A phenylalanine on a loop, just ahead of a beta strand, is the landmark of this site on ribosome-binding factor A from an unclassified Candidatus Omnitrophota bacterium.

The target sequence, possibly one domain of the protein: MSQRSEQVAEELRKIISVILLEDINDPRKGFITITRIALTSDLRFARIFYSVLGDDATKENTRAVLEENAGYIRKLAAEQINMKYAIELKFELDKSIEHSFHIDEVLKKLKKNETVDES

The starting minibinder, 65 residues long: QEEEEESFFSSRRGRRALRRLLREAQRLKNAYQRYQQNGRSDEDRRELLAAQEEYYRANQELLEQ

Predicted structure:
């Protein structure tokens, strides 16, 4: 019954996105966006895949911040999702997105060249 | 038929999906920058969350190809 799991996963994604943006204020944290959620059918465990804007150092620092705050994030999410128990969360860097970020770096260079021509 | 699947990212459909994802990634970065530069206004927050949603959907569409 993946439809119920999908609905909960969508709600969880939106809740966690706001928590990461507004409630985790560690300066080591880069900009995080969620790319996929895999929620178990019993709704007890969620794998949360994310991408981070920035270099490898920023990605590693962000991973550490997420690990250090995992319990806090779980608690805040549980308060908002209105379930009998807190869903266990595991944050995992989305490795498929790494290919997309090479394309992003190319775009950055193209934009740089265009500004030189403008003036 | 099966040989053509290994060339998806070389295909026109694969390139179009990558261009969409790249466009949404750029929009997301711009929305994040505005949110940070403008003191995290409610309008910029709303646009940032919407951009995250669009990026998420573009990424899901690519993964399902």
């Amino acid at each position: 019954m993946s439809q119920r799991s999908e609905q909960v996963a969508e709600e969880l994604r939106k809740i966690i996105s706001v928590i990461l943006l507004e409630d985790i204020n560690d300066p080591r944290k880069g900009f995080i966006t969620i790319t996929r959620i895999a929620l178990t059918s019993d709704l007890r465990f969620a794998r949360i895949f994310y991408s981070v804007l920035g270099d490898d150092a920023t990605k590693e620092n962000t991973r550490a911040v997420l690990e250090e705050n995992a319990g806090y994030i779980r608690k805040l999410a549980a308060e908002q999702i209105n379930m009998k128990y807190a869903i266990e969360l595991k944050f995992e860097l989305d490795k498929s997105i790494e290919h997309s970020f090479h394309i992003d770096e190319v775009l950055k260079k193209l934009k740089k060249n265009e500004t030189v021509d403008e003036s | 038929q099966e040989e053509e699947e290994e060339s998806f990212f070389s295909s026109r459909r694969g390139r179009r999906a990558l261009r969409r994802l790249l466009r949404e990634a750029q929009r997301l970065k711009n929305a994040y920058q505005r949110y940070q530069q403008n003191g995290r206004s409610d309008e910029d927050r709303r646009e940032l969350l919407a951009a995250q949603e669009e990026y998420y959907r573009a990424n899901q569409e690519l993964l399902e190809q």

That phenylalanine, target F31, is surrounded by L28 and Y32 from the binder's second helix and L48 and Q52 from its third. The third helix also follows the target strand through T33 and T35. All structures and outcomes here are computed, and none has been measured. Each candidate carries replacements made in the parent, the best design up to that point.

## Candidate 1

Q: What comes of A to I at position 25, in the second helix?

A: It ranks lower and is dropped. The alanine has no stable target contact, whereas isoleucine rests against target F101. The binder shifts, and its F9 takes over from its L22 against target I103. An added hydrophobic contact need not improve the whole interface.

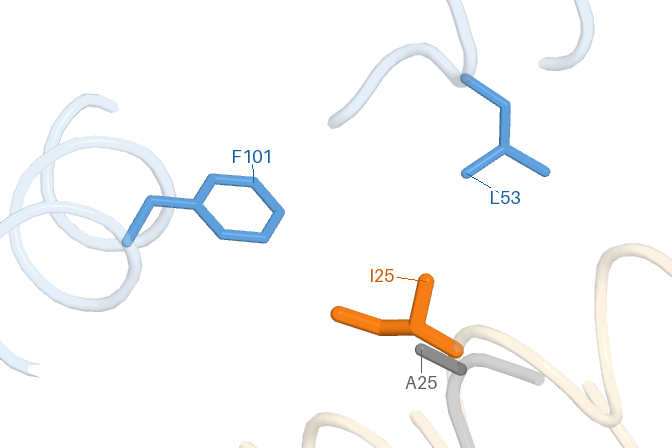
A to I at position 25, with the old binder overlaid on the new pose, the old side chain gray, the new one orange, and target L53 and F101 blue. Dashes in these pictures mark polar contacts in a single prediction; the text counts only contacts that most of the models share.

## Candidate 2

Q: How do R to E at position 40 and Y to E at position 56 fare?

A: They bring a large predicted loss, and the parent stays. Binder R40, in a loop, only grazes target N25, while Y56 in the third helix lies against target R13 and T35. Afterward the binder cannot be placed with confidence. Losing the aromatic ring is the likelier cause, though neither replacement is tested alone.

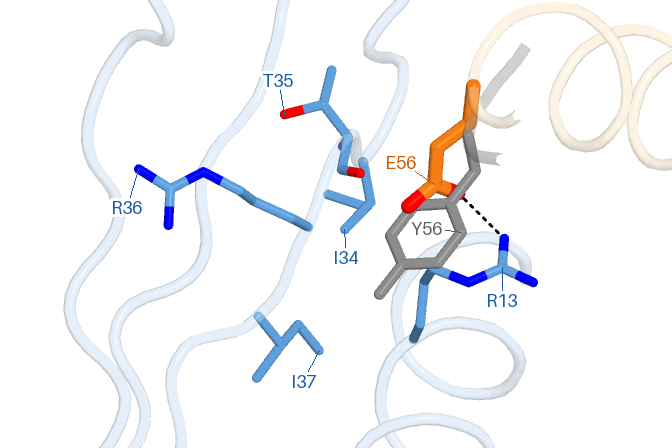
Y to E at position 56, with target R13 and I34 through I37.

## Candidate 3

Q: What about Q to A at position 52 with Y to R at position 55, both in the third helix?

A: The pair underperforms in silico and is discarded. Binder Q52 fits against target F31 and T33 and hydrogen bonds to the I32 backbone, all of which alanine gives up. Arginine trades the tyrosine's packing on target T33 for a hydrogen bond to S51, and the binder moves. Poorer coverage of the strand may explain the result.

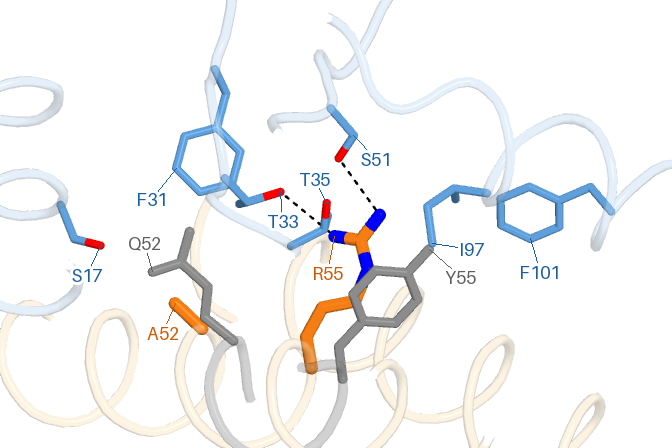
Q to A at position 52 and Y to R at position 55, with target F31, T33 and S51.

## Candidate 4

Q: What follows from Q to S at position 1 and E to F at position 4?

A: Together they are predicted to be beneficial, and this candidate becomes the parent. The positions lie at the binder's tip and in its first helix, and neither holds a target contact before or after. The contacts do not explain the gain.

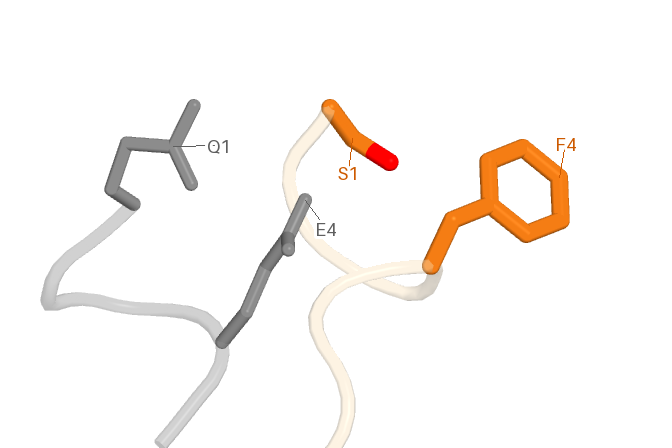
Q to S at position 1 and E to F at position 4, with the old binder overlaid on the new pose and no target residue near enough to draw.

## Candidate 5

Q: What is the effect of F to L at position 9, in the first helix?

A: It is predicted to be neutral, so the parent stands. Phenylalanine brushes target L110 and N113, and leucine brushes V106 and L110. Such a light contact seems to accept either hydrophobic side chain.

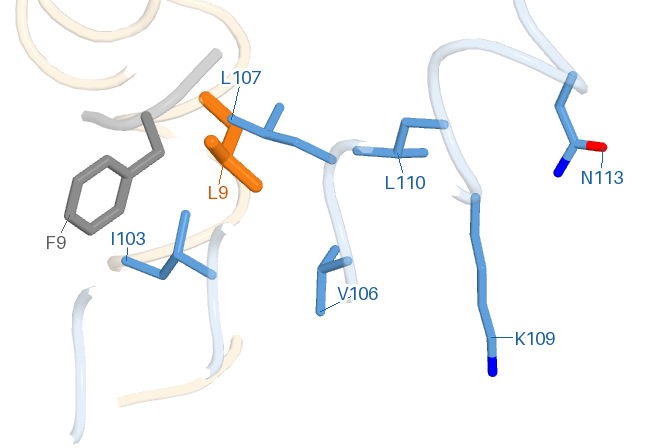
F to L at position 9, with target V106, L110 and N113.

## Candidate 6

Q: How does A to I at position 25 do in this parent?

A: Predicted affinity is lower, and alanine stays. The small side chain just reaches target S100 and F101, while isoleucine makes no lasting contact. Its extra bulk appears to buy nothing.

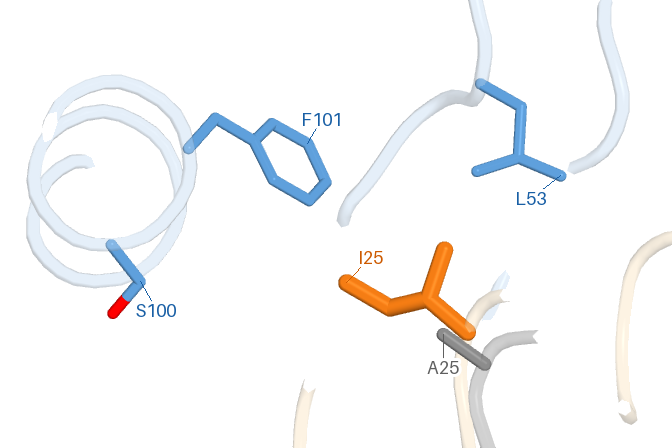
A to I at position 25, with target L53, S100 and F101.

## Candidate 7

Q: What comes of L to R at position 63, late in the third helix?

A: A large predicted gain makes this the new parent. Leucine only skims target S96. Arginine lies along target R36 and hydrogen bonds to the T35 backbone, a role that binder Q60 gives up. Binder Y56 adds packing against target I34 and R36, and binder E53 against target R13.

Two positive charges now sit close together. However, arginine has both a long stem for packing and a tip that donates hydrogen bonds, and the closer fit along the strand plausibly outweighs the repulsion.

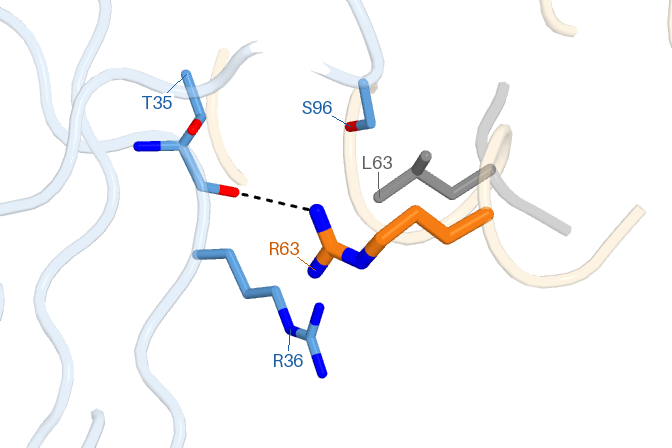
L to R at position 63, with target T35, R36 and S96.

## Candidate 8

Q: With binder R63 in place, how does F to L at position 9 fare?

A: It ranks about level with the parent, which is retained. Phenylalanine leans on target L110, whereas leucine leans on V106, a turn away on the same helix. One hydrophobic contact apparently substitutes for the other.

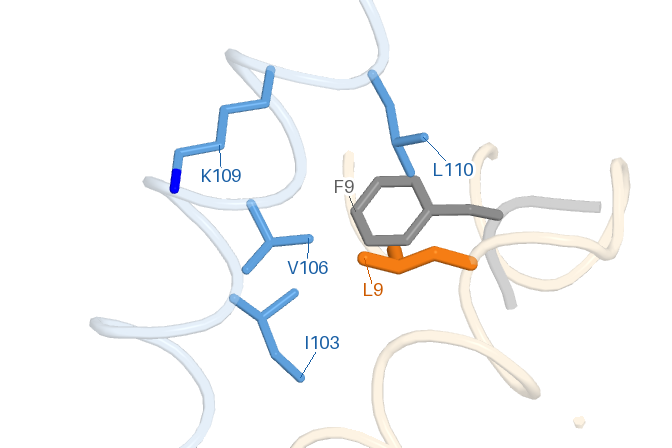
F to L at position 9, with target I103, V106, K109 and L110.

## Candidate 9

Q: What about S to R at position 7 with A to I at position 25?

A: The combination is predicted to be deleterious and is set aside. Neither position, in the first and second helices respectively, engages the target before or after, although binder Y55 gains a hydrogen bond to target S51. Earlier results make isoleucine the suspect, but the contacts offer no explanation.

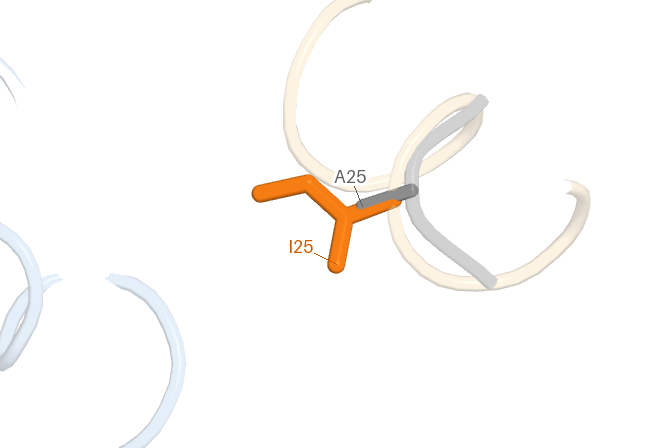
A to I at position 25, with no target residue near enough to draw.

## Candidate 10

Q: What happens when A to I at position 25 accompanies R to H at position 57?

A: The candidate ranks far lower, and neither replacement is kept. Position 25 remains out of contact. In the third helix, histidine grazes target E10, where arginine had no regular partner. The binder also shifts, but these small contact changes do not account for so large a loss.

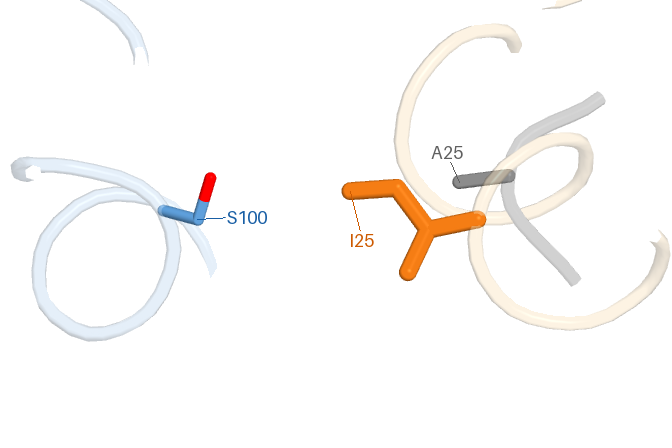
A to I at position 25, with target S100.

## Candidate 11

Q: How do R to P at position 19 and K to R at position 29, both in the second helix, fare?

A: Predicted affinity is much lower, so the parent remains. Position 19 has no target partner in either form. Binder K29 rests on target L53, but arginine merely brushes F101. In the altered pose, binder R63 gains a salt bridge to target D94 and a hydrogen bond to S96. Proline lacks the backbone hydrogen that a helix uses and may distort this one, though its effect is not isolated.

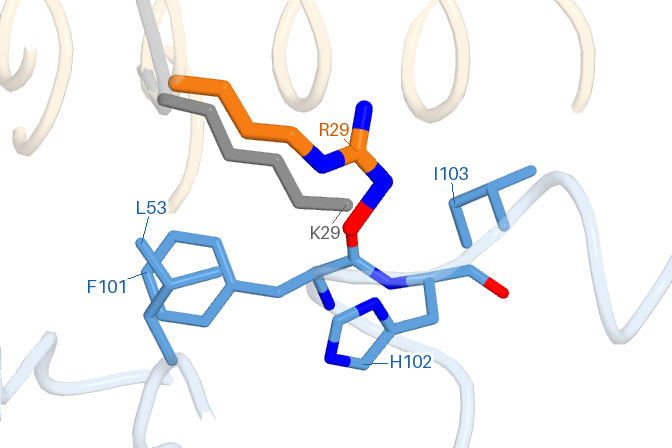
K to R at position 29, with target L53 and F101 through I103.

## Candidate 12

Q: What follows from Y to F at position 32 and L to N at position 49?

A: The pair underperforms badly in silico and is dropped. The ring at position 32 still meets target F31, but asparagine in the third helix loses the leucine's contact with target V18. As the binder moves, its R45 stops packing against target E22, and its Q52 loses hydrogen bonds to target I32 and T33. A polar side chain facing hydrophobic valine is a plausible cause, although the missing tyrosine hydroxyl could also matter.

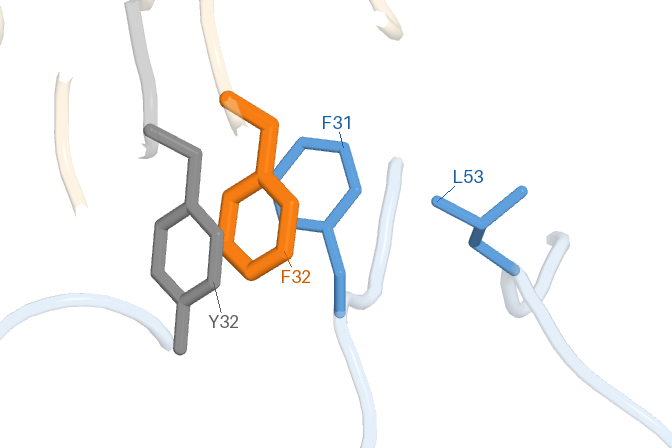
Y to F at position 32, with target F31 and L53.

## Candidate 13

Q: What is the effect of E to A at position 2 with Q to R at position 26?

A: Predicted affinity is essentially unchanged, and the parent stays. Position 2, in the first helix, remains free of the target. The new arginine in the second helix only just reaches target D104, probably too loosely for the opposite charges to help.

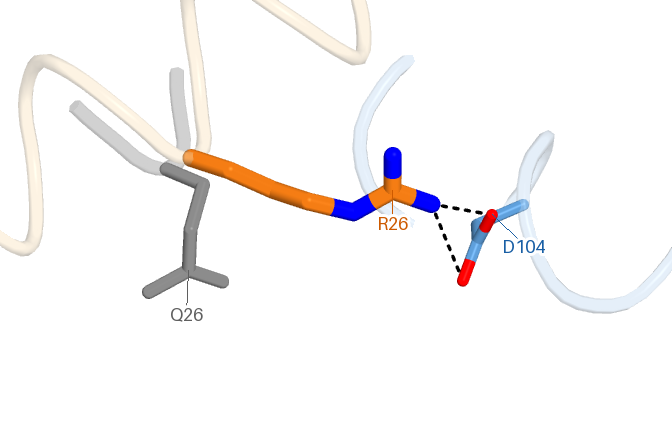
Q to R at position 26, with target D104.

## Candidate 14

Q: How does E to H at position 53, in the third helix, do?

A: It is predicted to be neutral and is not adopted. Glutamate forms a salt bridge with target R13 but sits near the like-charged E10. Histidine still lies against R13 and hydrogen bonds to it. Lost attraction and relieved repulsion may roughly cancel.

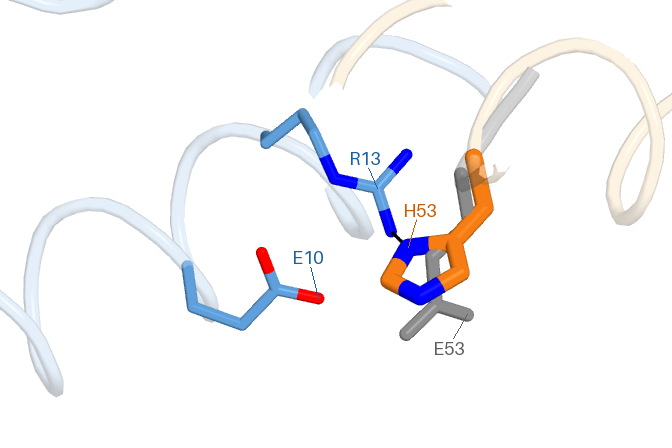
E to H at position 53, with target E10 and R13.

## Candidate 15

Q: What does A to I at position 25 do alone in the parent carrying R63?

A: The result is a predicted loss, and alanine is retained. Isoleucine reaches target F101, where alanine has no steady contact. Since isoleucine ranks lower with or without that contact, the cost may lie within the binder: a bulky, beta-branched residue generally suits a helix less well than alanine.

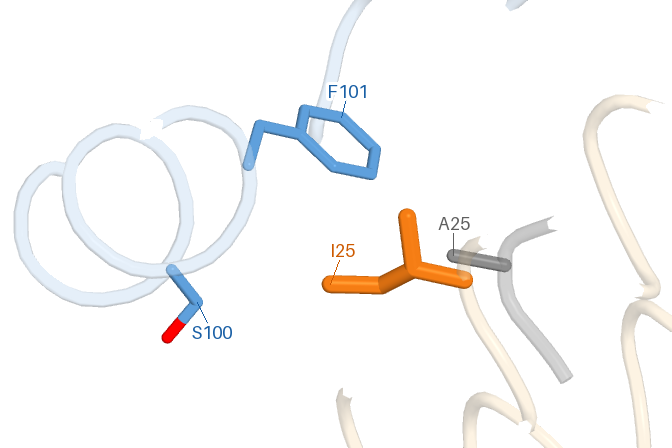
A to I at position 25, with target S100 and F101.

## Candidate 16

Q: What comes of K to Y at position 29 with Q to M at position 52?

A: This candidate ranks lower and is discarded. Tyrosine keeps the contact with target L53 and adds L110. Methionine still covers target F31 and T33 but cannot supply glutamine's hydrogen bonds to the I32 backbone and T33. The pose changes, and binder E53 no longer packs against target R13. The missing amide may be responsible, though position 29 could contribute.

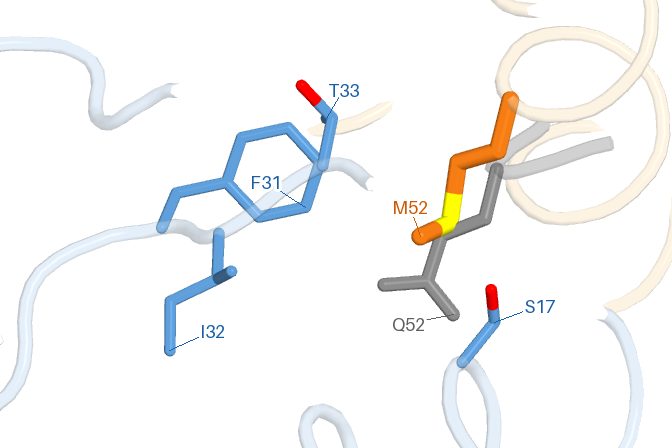
Q to M at position 52, with target S17, F31, I32 and T33.

## Candidate 17

Q: How does E to A at position 53 fare?

A: It performs about like the parent in silico and is not carried forward. Alanine scarcely reaches target R13, so the salt bridge goes, along with the like charge near target E10, and the binder shifts. As with histidine, the result suggests that this salt bridge has little net value.

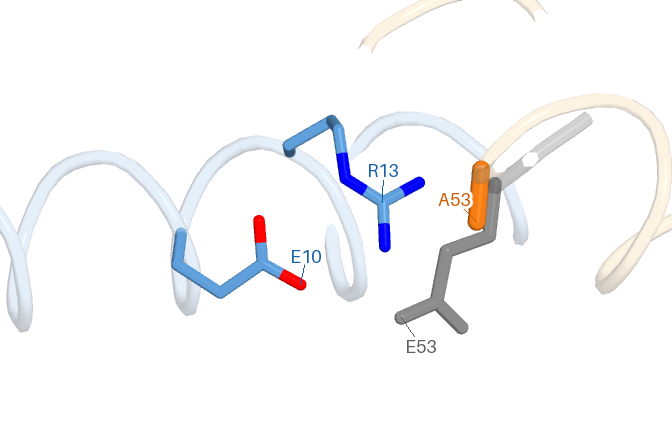
E to A at position 53, with target E10 and R13.

## Candidate 18

Q: What about L to I at position 28 with R to L at position 45?

A: They are predicted to be deleterious, and the parent stands. Isoleucine keeps the contact with target F31 but loses T33. Leucine, in the third helix, still touches target E22 but cannot form arginine's salt bridge. Binder Y35 leaves target L21 to hydrogen bond with E22, and binder R40 gains a hydrogen bond to target N25. These bonds seemingly fail to repay the lost packing and charge pairing.

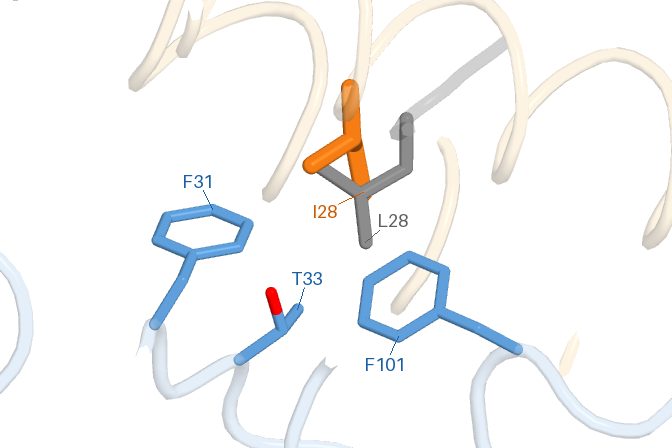
L to I at position 28, with target F31, T33 and F101.

## The resulting design

The best design is candidate 7, which ranks far higher than the start. It carries Q to S at position 1, E to F at position 4 and L to R at position 63.

Its sequence: SEEFEESFFSSRRGRRALRRLLREAQRLKNAYQRYQQNGRSDEDRRELLAAQEEYYRANQELREQ

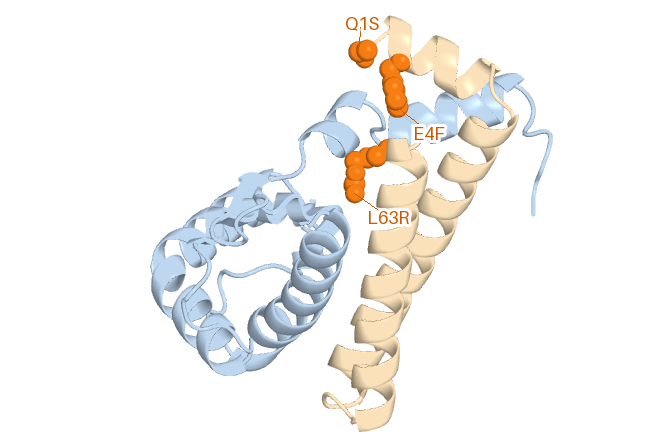
The final complex, with the target pale blue, the binder pale orange, and side chains that differ from the start as orange spheres.

The predictions favor a binder that encloses target F31 and hydrogen bonds to the strand beside it. Binder L28, Y32 and L48 supply the hydrophobic surround, while Y55, Y56 and N59 cover the strand. The clearest single preference is arginine at position 63, reaching the target T35 backbone. Paired replacements suggest, less firmly, keeping glutamine at 52, an aromatic ring at 56, a hydrophobic residue at 49 against target V18, and a positive charge at 45 opposite target E22.

Binder position 9 tolerates leucine, and 53 tolerates histidine or alanine. The predictions favor alanine over isoleucine at 25, and they disfavor candidates that put proline in the second helix or give up the hydrogen bonds at 52, even when new contacts appear elsewhere.